Designing a minibinder against a Frankia RICIN domain-containing protein

The target is a RICIN domain-containing protein from Frankia.

Target sequence: MAHPTAPPPQRPAGPAVAAPPAVAAPAQGVLGRTFTDVATHSCLDSNAQGQVYTLGCNQGNYQHWVYAAGNDGVRLRNAQTNNCVGSRANPAPDGTRYQGTVYAIGCDGGAAQLWTTSSDGAGMTFRNAATGECLDSNADGRVYTQGCNHGDYQRWG

Starting binder sequence: MFTEDEAFFILIEISFYALKGKPAKGSKDISAEEKEKLQKKVKELSPEEFIKALKNPKAALKILNELLKKVRK

Co-folded model of the target and the binder:
């Protein structure tokens, strides 16, 4: 089976509780699940270089994320690269604020790769434990963090 | 002139627009034309070189400064 269920069934909304993989089916070819931005309907994607962005959903392992929930939050590990999604806040050179960067590098257990979640029936949000900012995207497929705003660009299904 | 964190952000921005094949918008310190040239140079980095910059803002700063020298002559 090239994709165990495409996409994996999404559990109903609940506070901070991640949907586990389906109990019967760590599938032979594909681990994890996809995350689709509610505003754009594009899937969270990454590559060998560690870039993180959204792209049209394609069922490939670069769009699948092993969703590892723990007592202090979740980590998102890419099924193809085994890198974990992290973020870093950046000040602007001219004193304005940049949006936080998002990238995927080797999983290191640190707060920059740790996300707290909430759900509201419309989708899941990811707030970075190191920066306090929420995972966000835009119509161009850029992925970054910024202040949590309850908008559909910060909701992932 | 850039801090390590600023260089890190700029490289990620440039690499995203290189990935999408779209021109990055200019900023106060780097013009749109300079960023377009940087996009071509960033695409020439090996994955290993780029990942090193992702892990280490000091490496990101060195890489950005090297590429800017080539772009600015």
């Amino acid at each position: 089976m090239a994709h165990p269920t495409a996409p994996p069934p999404q559990r109903p909304a609940g506070p901070a509780v991640a949907a586990p993989p389906a109990v019967a089916a760590p599938a032979q070819g594909v681990l994890g699940r996809t995350f689709t931005d509610v505003a754009t309907h594009s899937c969270l994607d990454s590559n060998a270089q560690g870039q993180v962005y959204t792209l049209g959903c394609n069922q490939g392992n670069y769009q699948h994320w092993v969703y590892a929930a723990g007592n202090d939050g979740v980590r998102l590990r890419n099924a193809q690269t085994n890198n974990c999604v992290g973020s870093r806040a950046n000040p602007a050179p001219d004193g304005t604020r940049y949006q936080g960067t998002v990238y995927a590098i080797g999983c290191d257990g640190g707060a920059a790769q740790l996300w707290t979640t909430s759900s509201d029936g419309a989708g899941m949000t990811f707030r970075n434990a190191a920066t306090g900012e929420c995972l966000d995207s835009n119509a161009d497929g850029r992925v970054y963090t910024q202040g949590c705003n309850h908008g559909d660009y910060q909701r992932w299904g | 002139m850039f801090t390590e964190d600023e260089a890190f952000f700029i490289l990620i921005e440039i690499s995203f627009y290189a990935l999408k094949g779209k021109p990055a918008k200019g900023s106060k310190d780097i013009s749109a034309e300079e960023k377009e040239k940087l996009q071509k140079k960033v695409k020439e980095l090996s994955p290993e070189e780029f990942i090193k910059a992702l892990k280490n803002p000091k490496a990101a700063l060195k890489i950005l400064n090297e590429l800017l020298k080539k772009v600015r002559k």

Every structure and outcome described here is computed, and nothing has been measured.

The first mutant, S15→H in the binder's first helix, scores far below the starting design. S15 hydrogen-bonds through its backbone to target Q51, whereas the histidine version has no reliable placement on the target. A backbone contact implies a close approach, so there may be no room for a ring. The start remains the working design.

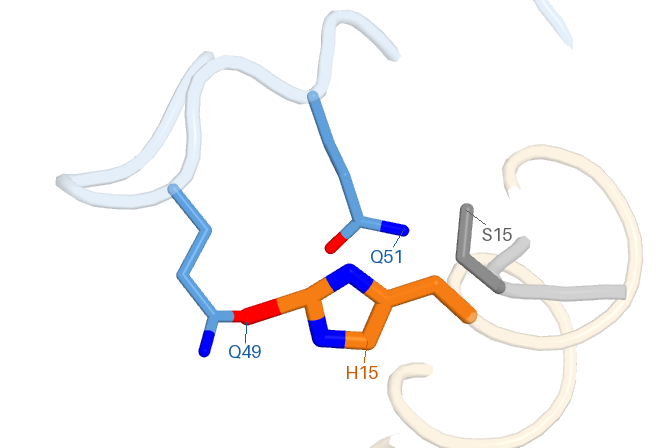
S15→H near target Q49 and Q51, with the old side chain gray, the new one orange and target residues blue. Only one of the repeated predictions is pictured each time, with dashes for its possible hydrogen bonds; the text follows the consensus of the predictions, so the two can differ.

With F8→M/K20→E/P47→V/P57→A, the predicted effect is strongly negative. In the working design, F8 lies against target R88, T101 and Y103, K20 bonds to the backbone of target T54, and prolines 47 and 57 touch target Q49 and R88, respectively. The mutant finds no dependable binding mode and is dropped, with no way yet to apportion blame.

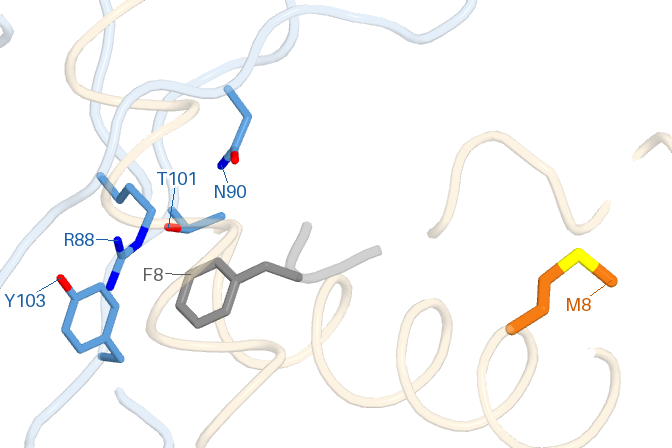
F8→M overlaid on the earlier pose, beside target R88, T101 and Y103.

F9→S, in helix 1, leaves the modelled interface about as good as before. The phenyl ring rests on target N90 and T101, while serine hydrogen-bonds to the backbone of target P91 and touches P93. A polar contact can apparently substitute for aromatic packing here, but the working design keeps F9.

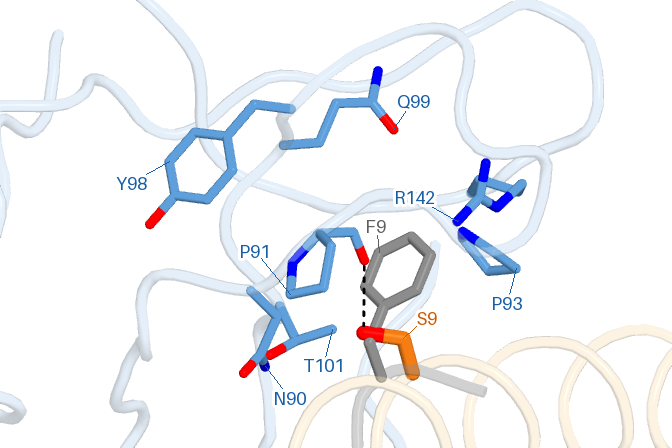
F9→S among target N90, P91, P93 and T101.

E6→D/F9→Y/S15→D/F16→M, all in helix 1, is expected to reduce affinity greatly. E6 only grazes the target, but the other mutations alter real contacts, including the packing of F16 on target Y53, G141 and R142. No convincing complex forms, and the set is discarded. Enlarging position 15 is again a suspect, though it is not isolated here.

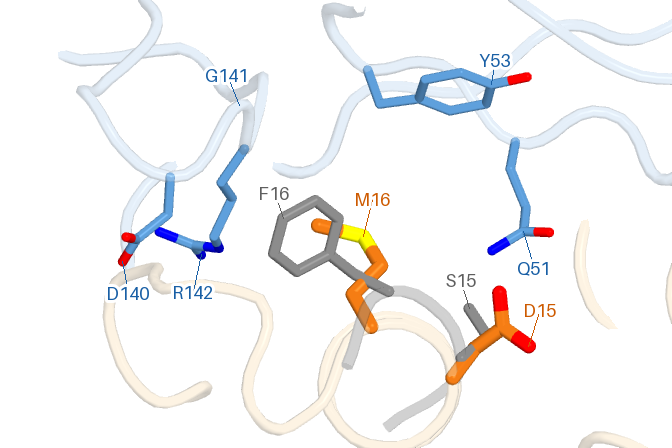
F16→M and S15→D overlaid on the earlier pose, near target Q51, Y53 and R142.

I12→Y scores below the working design. This helix 1 isoleucine sits against T101 on a target strand, and with tyrosine the binder's position becomes uncertain. The long, rigid side chain probably does not fit between helix and strand, and I12 stays.

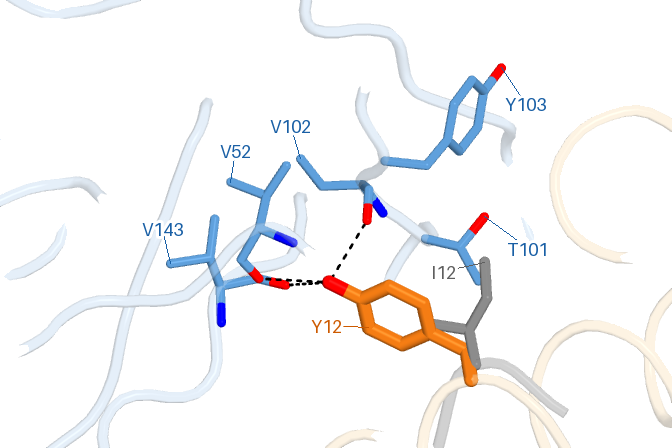
I12→Y beside target T101, V102 and Y103.

I51→Q, in helix 3, is predicted to stabilize the complex greatly. Isoleucine simply leans on target Q49. Glutamine keeps that packing and adds hydrogen bonds to the backbone of target Q49 and A104. An amide can both donate and accept hydrogen bonds, so it likely satisfies backbone groups that a hydrocarbon cannot. This mutant becomes the working design.

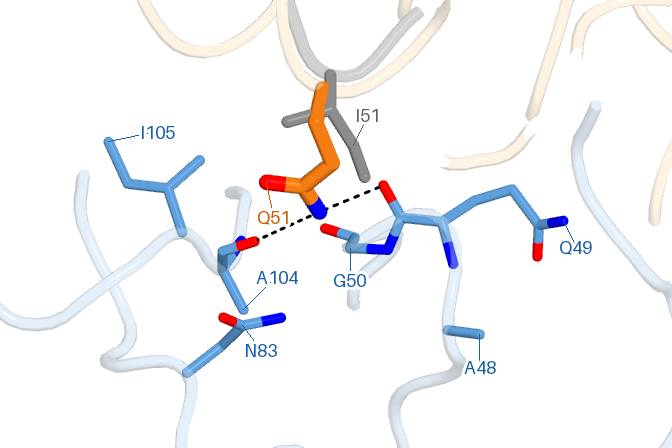
I51→Q with target Q49, A104 and I105.

With K20→I, in helix 1, the modelled interface improves. By this stage the lysine only brushes target T54, L55, D140 and G141, and isoleucine makes no persistent contact, so the contacts do not explain the gain. The mutation is carried forward.

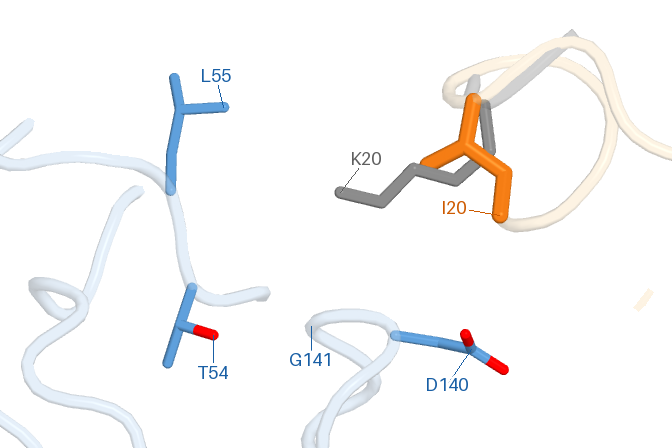
K20→I near target T54, L55, D140 and G141.

S15→G/F50→M is expected to enhance affinity. G15 keeps the backbone bond to target Q51, and M50, in helix 3, packs on target Q49 as phenylalanine did. Elsewhere, binder F16 reaches target D140 and the backbone of binder V42 bonds to target Q49, while binder P47 and Q51 stop packing on that residue. Slimmer side chains may let the binder settle differently, though neither mutation can be credited alone. Both join the working design.

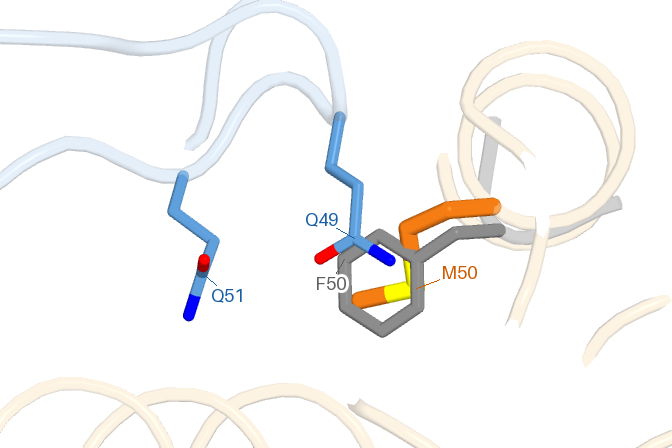
F50→M beside target Q49 and Q51.

L45→I/K55→R has no appreciable predicted effect. Position 45, in a binder loop, bonds to target Q49 through its backbone with either side chain, and position 55, in helix 3, lies on target I105 as lysine or arginine. These conservative swaps preserve the contacts and are not adopted.

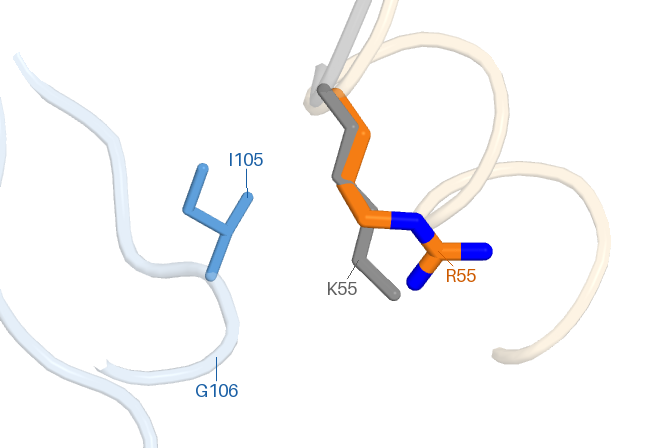
K55→R next to target I105 and G106.

Under V42→A/K55→W, the modelled interface deteriorates sharply. Tryptophan still touches target I105, but the binder shifts. The backbone bonds from its positions 42 and 45 to target Q49 disappear, as does the packing of I12 on target Y103. New contacts from binder F9 to target Q99 and R142, and from binder E13 to R142, evidently do not compensate. Either the bulky indole or the trimmed valine in helix 2 could cause the shift, and neither is kept.

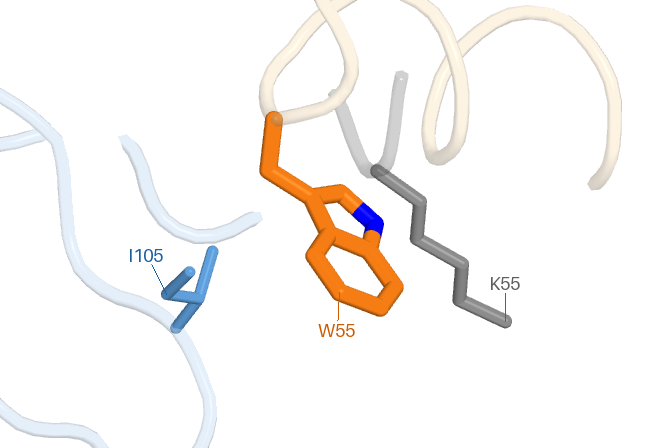
K55→W beside target I105, with the old binder overlaid on the new pose.

E6→Q/F16→L/M50→T/K55→V scores far below the working design and is set aside. E6 has no lasting contact to lose, but F16 covers target Y53 and D140 through R142, M50 meets target Q49, and K55 meets target I105. The mutant cannot be placed with confidence. Shortening several contacting side chains together may remove too much packing, and threonine and valine are also less at home in helices.

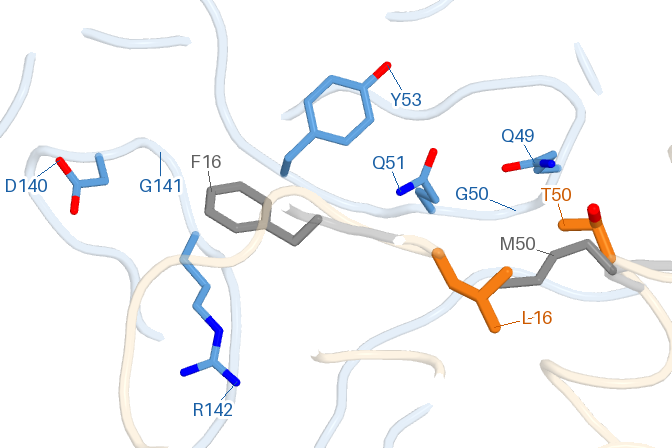
F16→L and M50→T overlaid on the earlier pose, near target Q49, Y53 and R142.

K55→R on its own scores level with the working design. Both residues lie against target I105, presumably through the hydrocarbon stretch they share, so the type of charged tip seems unimportant. Lysine stays.

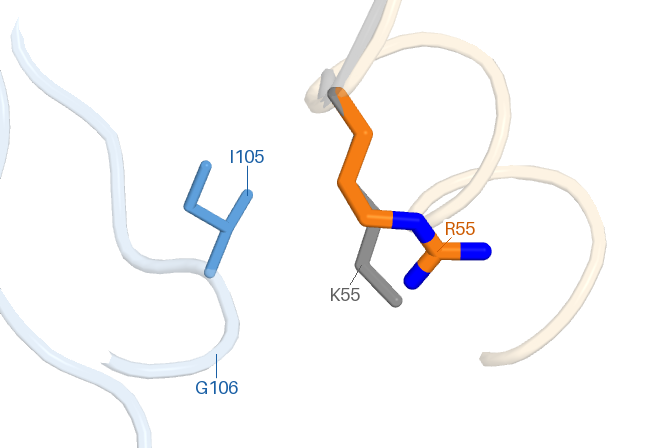
K55→R as a single mutation, near target I105 and G106.

For E4→P, the predicted effect is neutral. Neither residue holds a contact with the target, and proline is often tolerated at the beginning of a helix, where this one sits. The working design is unchanged.

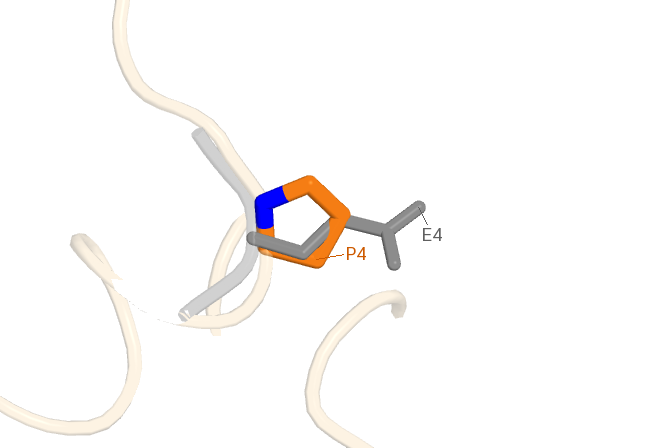
E4→P, with no target residue close enough to draw.

D5→W/E6→V, in helix 1, is predicted to destabilize the complex. Tryptophan keeps the packing of D5 on target P91 but cannot form its salt bridge with target R88, and position 6 stays out of contact. Binder F8 also loses target R88 and Y103, and F9 loses target T101, despite new hydrogen bonds from helix 3 to target A48 and R88. Loosened packing along helix 1 is a plausible cause, and the pair is rejected.

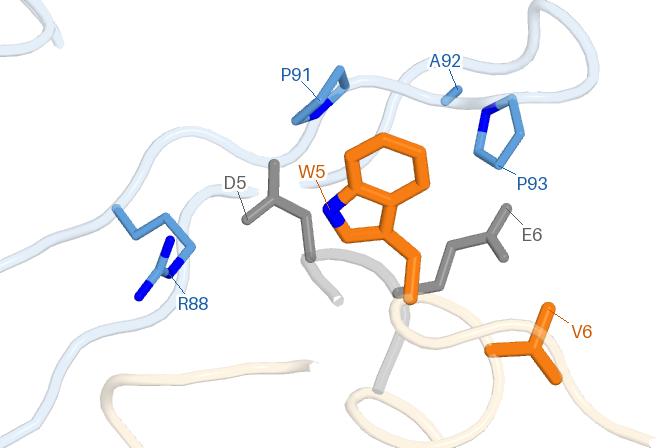
D5→W and E6→V near target R88, P91 and P93.

P57→A is expected to reduce affinity substantially. The proline, in helix 4, rests on target R88, and with alanine no trustworthy pose emerges. Its ring also restricts the backbone, so it may help position the neighbouring helices. This mutation might have sufficed to spoil the earlier mutant that included it. P57 is retained.

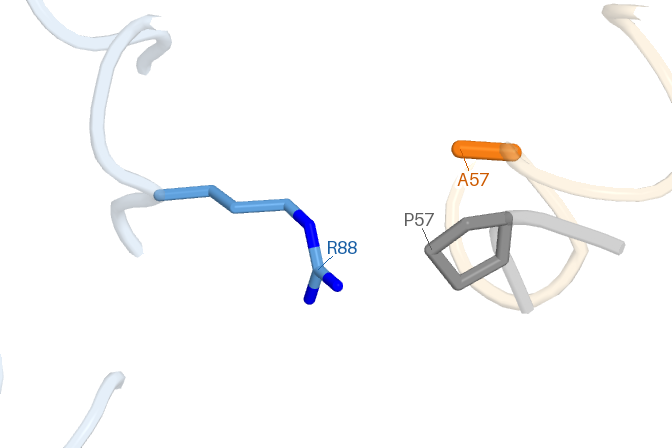
P57→A overlaid on the earlier pose, beside target R88.

L45→I alone leaves predicted affinity essentially unchanged. The loop's hydrogen bond to target Q49 persists, as expected for a bond made by the backbone. The working design keeps leucine.

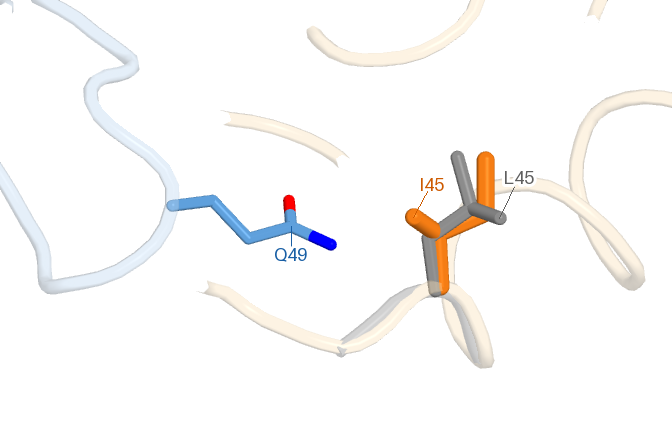
L45→I near target Q49.

E6→R scores about the same as the working design and is not taken up. Neither side chain engages the target steadily, although the neighbouring binder D5 loses its salt bridge to target R88. That bridge therefore looks dispensable, and its loss is unlikely to be the whole explanation for D5→W/E6→V.

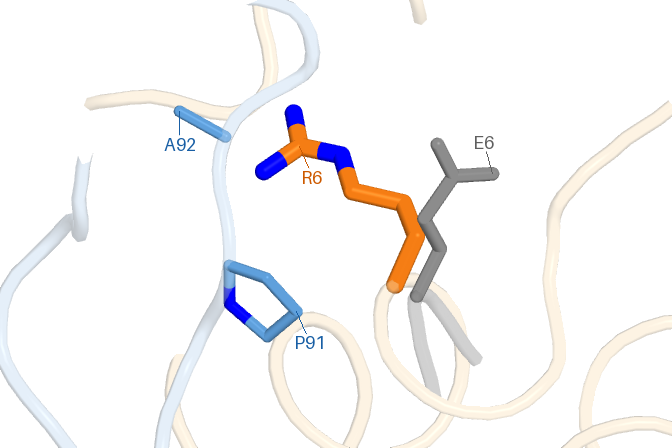
E6→R near target P91 and A92.

For F9→H/I12→V/F16→Q/L19→A, all along helix 1, the predicted effect is positive. Where F9 only packs on target T101, H9 packs on R88, N90 and T101 and hydrogen-bonds to N90, T101 and the backbone of A89. Q16 trades the broad packing of phenylalanine for hydrogen bonds to target R142 and the backbone of V52 and V143. The smaller V12 and A19 keep target T101 and Y53, respectively, while giving up Y103 and H3.

Nearby, binder Y17 gains target R142 and I20 gains target Y53 and L55, while the G15 bond to target Q51 and the P57 contact with target R88 are lost. Polar side chains seem well matched to the exposed backbone and polar residues here, perhaps helped by smaller neighbours, but the gain belongs to the set as a whole. It becomes the working design.

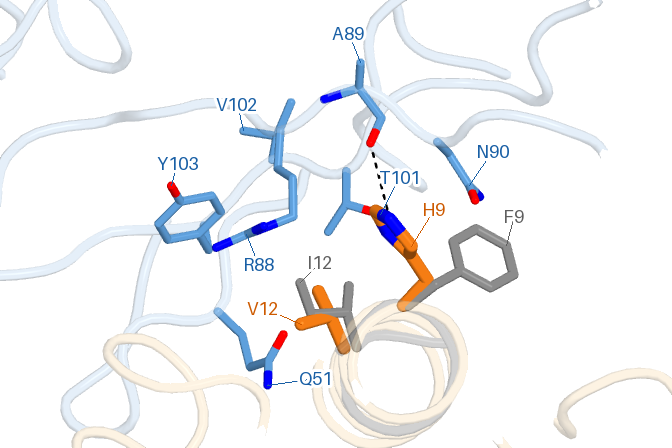
F9→H and I12→V among target R88, A89, N90, T101 and Y103.

With A19→E/L54→R, the modelled interface deteriorates. E19 keeps target Y53, adds packing on target N47 and Q51, and hydrogen-bonds to N47. R54, in helix 3, retains leucine's packing on target G50, Y103 and I105 and bonds to target Q51 and the Q49 backbone. Binder Q51 also gains a bond to target G106. However, binder F8 loses target T101, H9 loses its bond to target N90, and I20 loses target L55. The new bonds may not repay the cost of partly burying charges and disturbing helix 1, and the pair is not kept.

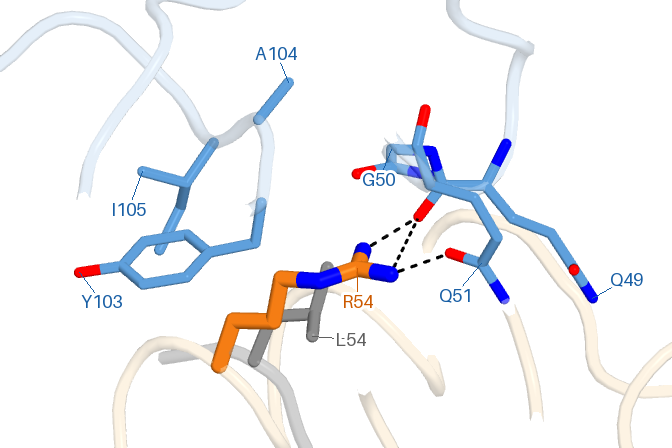
L54→R among target Q49, G50, Q51, Y103 and I105.

The best design overall carries F9→H/I12→V/S15→G/F16→Q/L19→A/K20→I/F50→M/I51→Q. It scores far above the start, and its interface is predicted with confidence.

Final binder sequence: MFTEDEAFHILVEIGQYAAIGKPAKGSKDISAEEKEKLQKKVKELSPEEMQKALKNPKAALKILNELLKKVRK

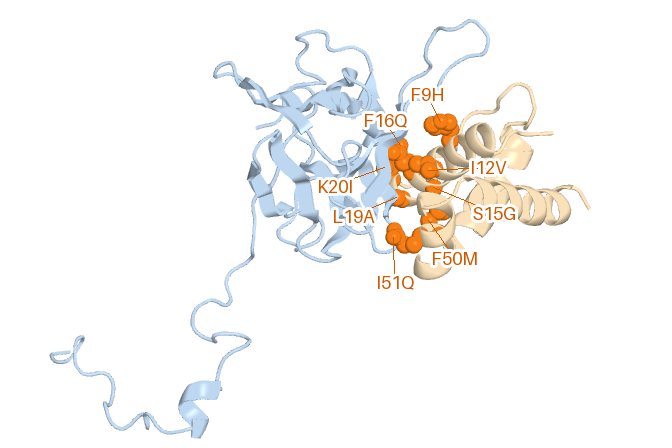
The final complex, with the target pale blue, the binder pale orange and side chains that differ from the start as orange spheres.

Against this target, the predictions favor compact packing combined with hydrogen bonds to exposed backbone. The clearest case is glutamine at binder position 51, reaching target Q49 and A104. Around it, the binder backbone at 42 and 45 and the M50 side chain hold target Q49, while L54 and a lysine or arginine at 55 cover target I105. Proline is favored at 57, possibly for its shape, since its target contact is absent from the final model.

On helix 1, the favored combination is aromatic F8 against target R88, T101 and Y103, histidine at 9 by target A89, N90 and T101, and glutamine at 16 by target V52, R142 and V143. Small residues at 12, 15 and 19 accompany them, with isoleucine at 20 over target Y53 and L55. Several of these choices are supported only in combination. Binder D5 and K22 form salt bridges to target R88 and D140, though the first appears optional, and positions 4 and 6 tolerate change.

The predictions argue against bulky rings at 12 or 15 and against alanine at 57. They also disfavor, as tested in pairs, tryptophan at 5 or 55 and charges at 19 and 54. Additional contacts are no guarantee of better predicted binding when they come at the expense of those already in place.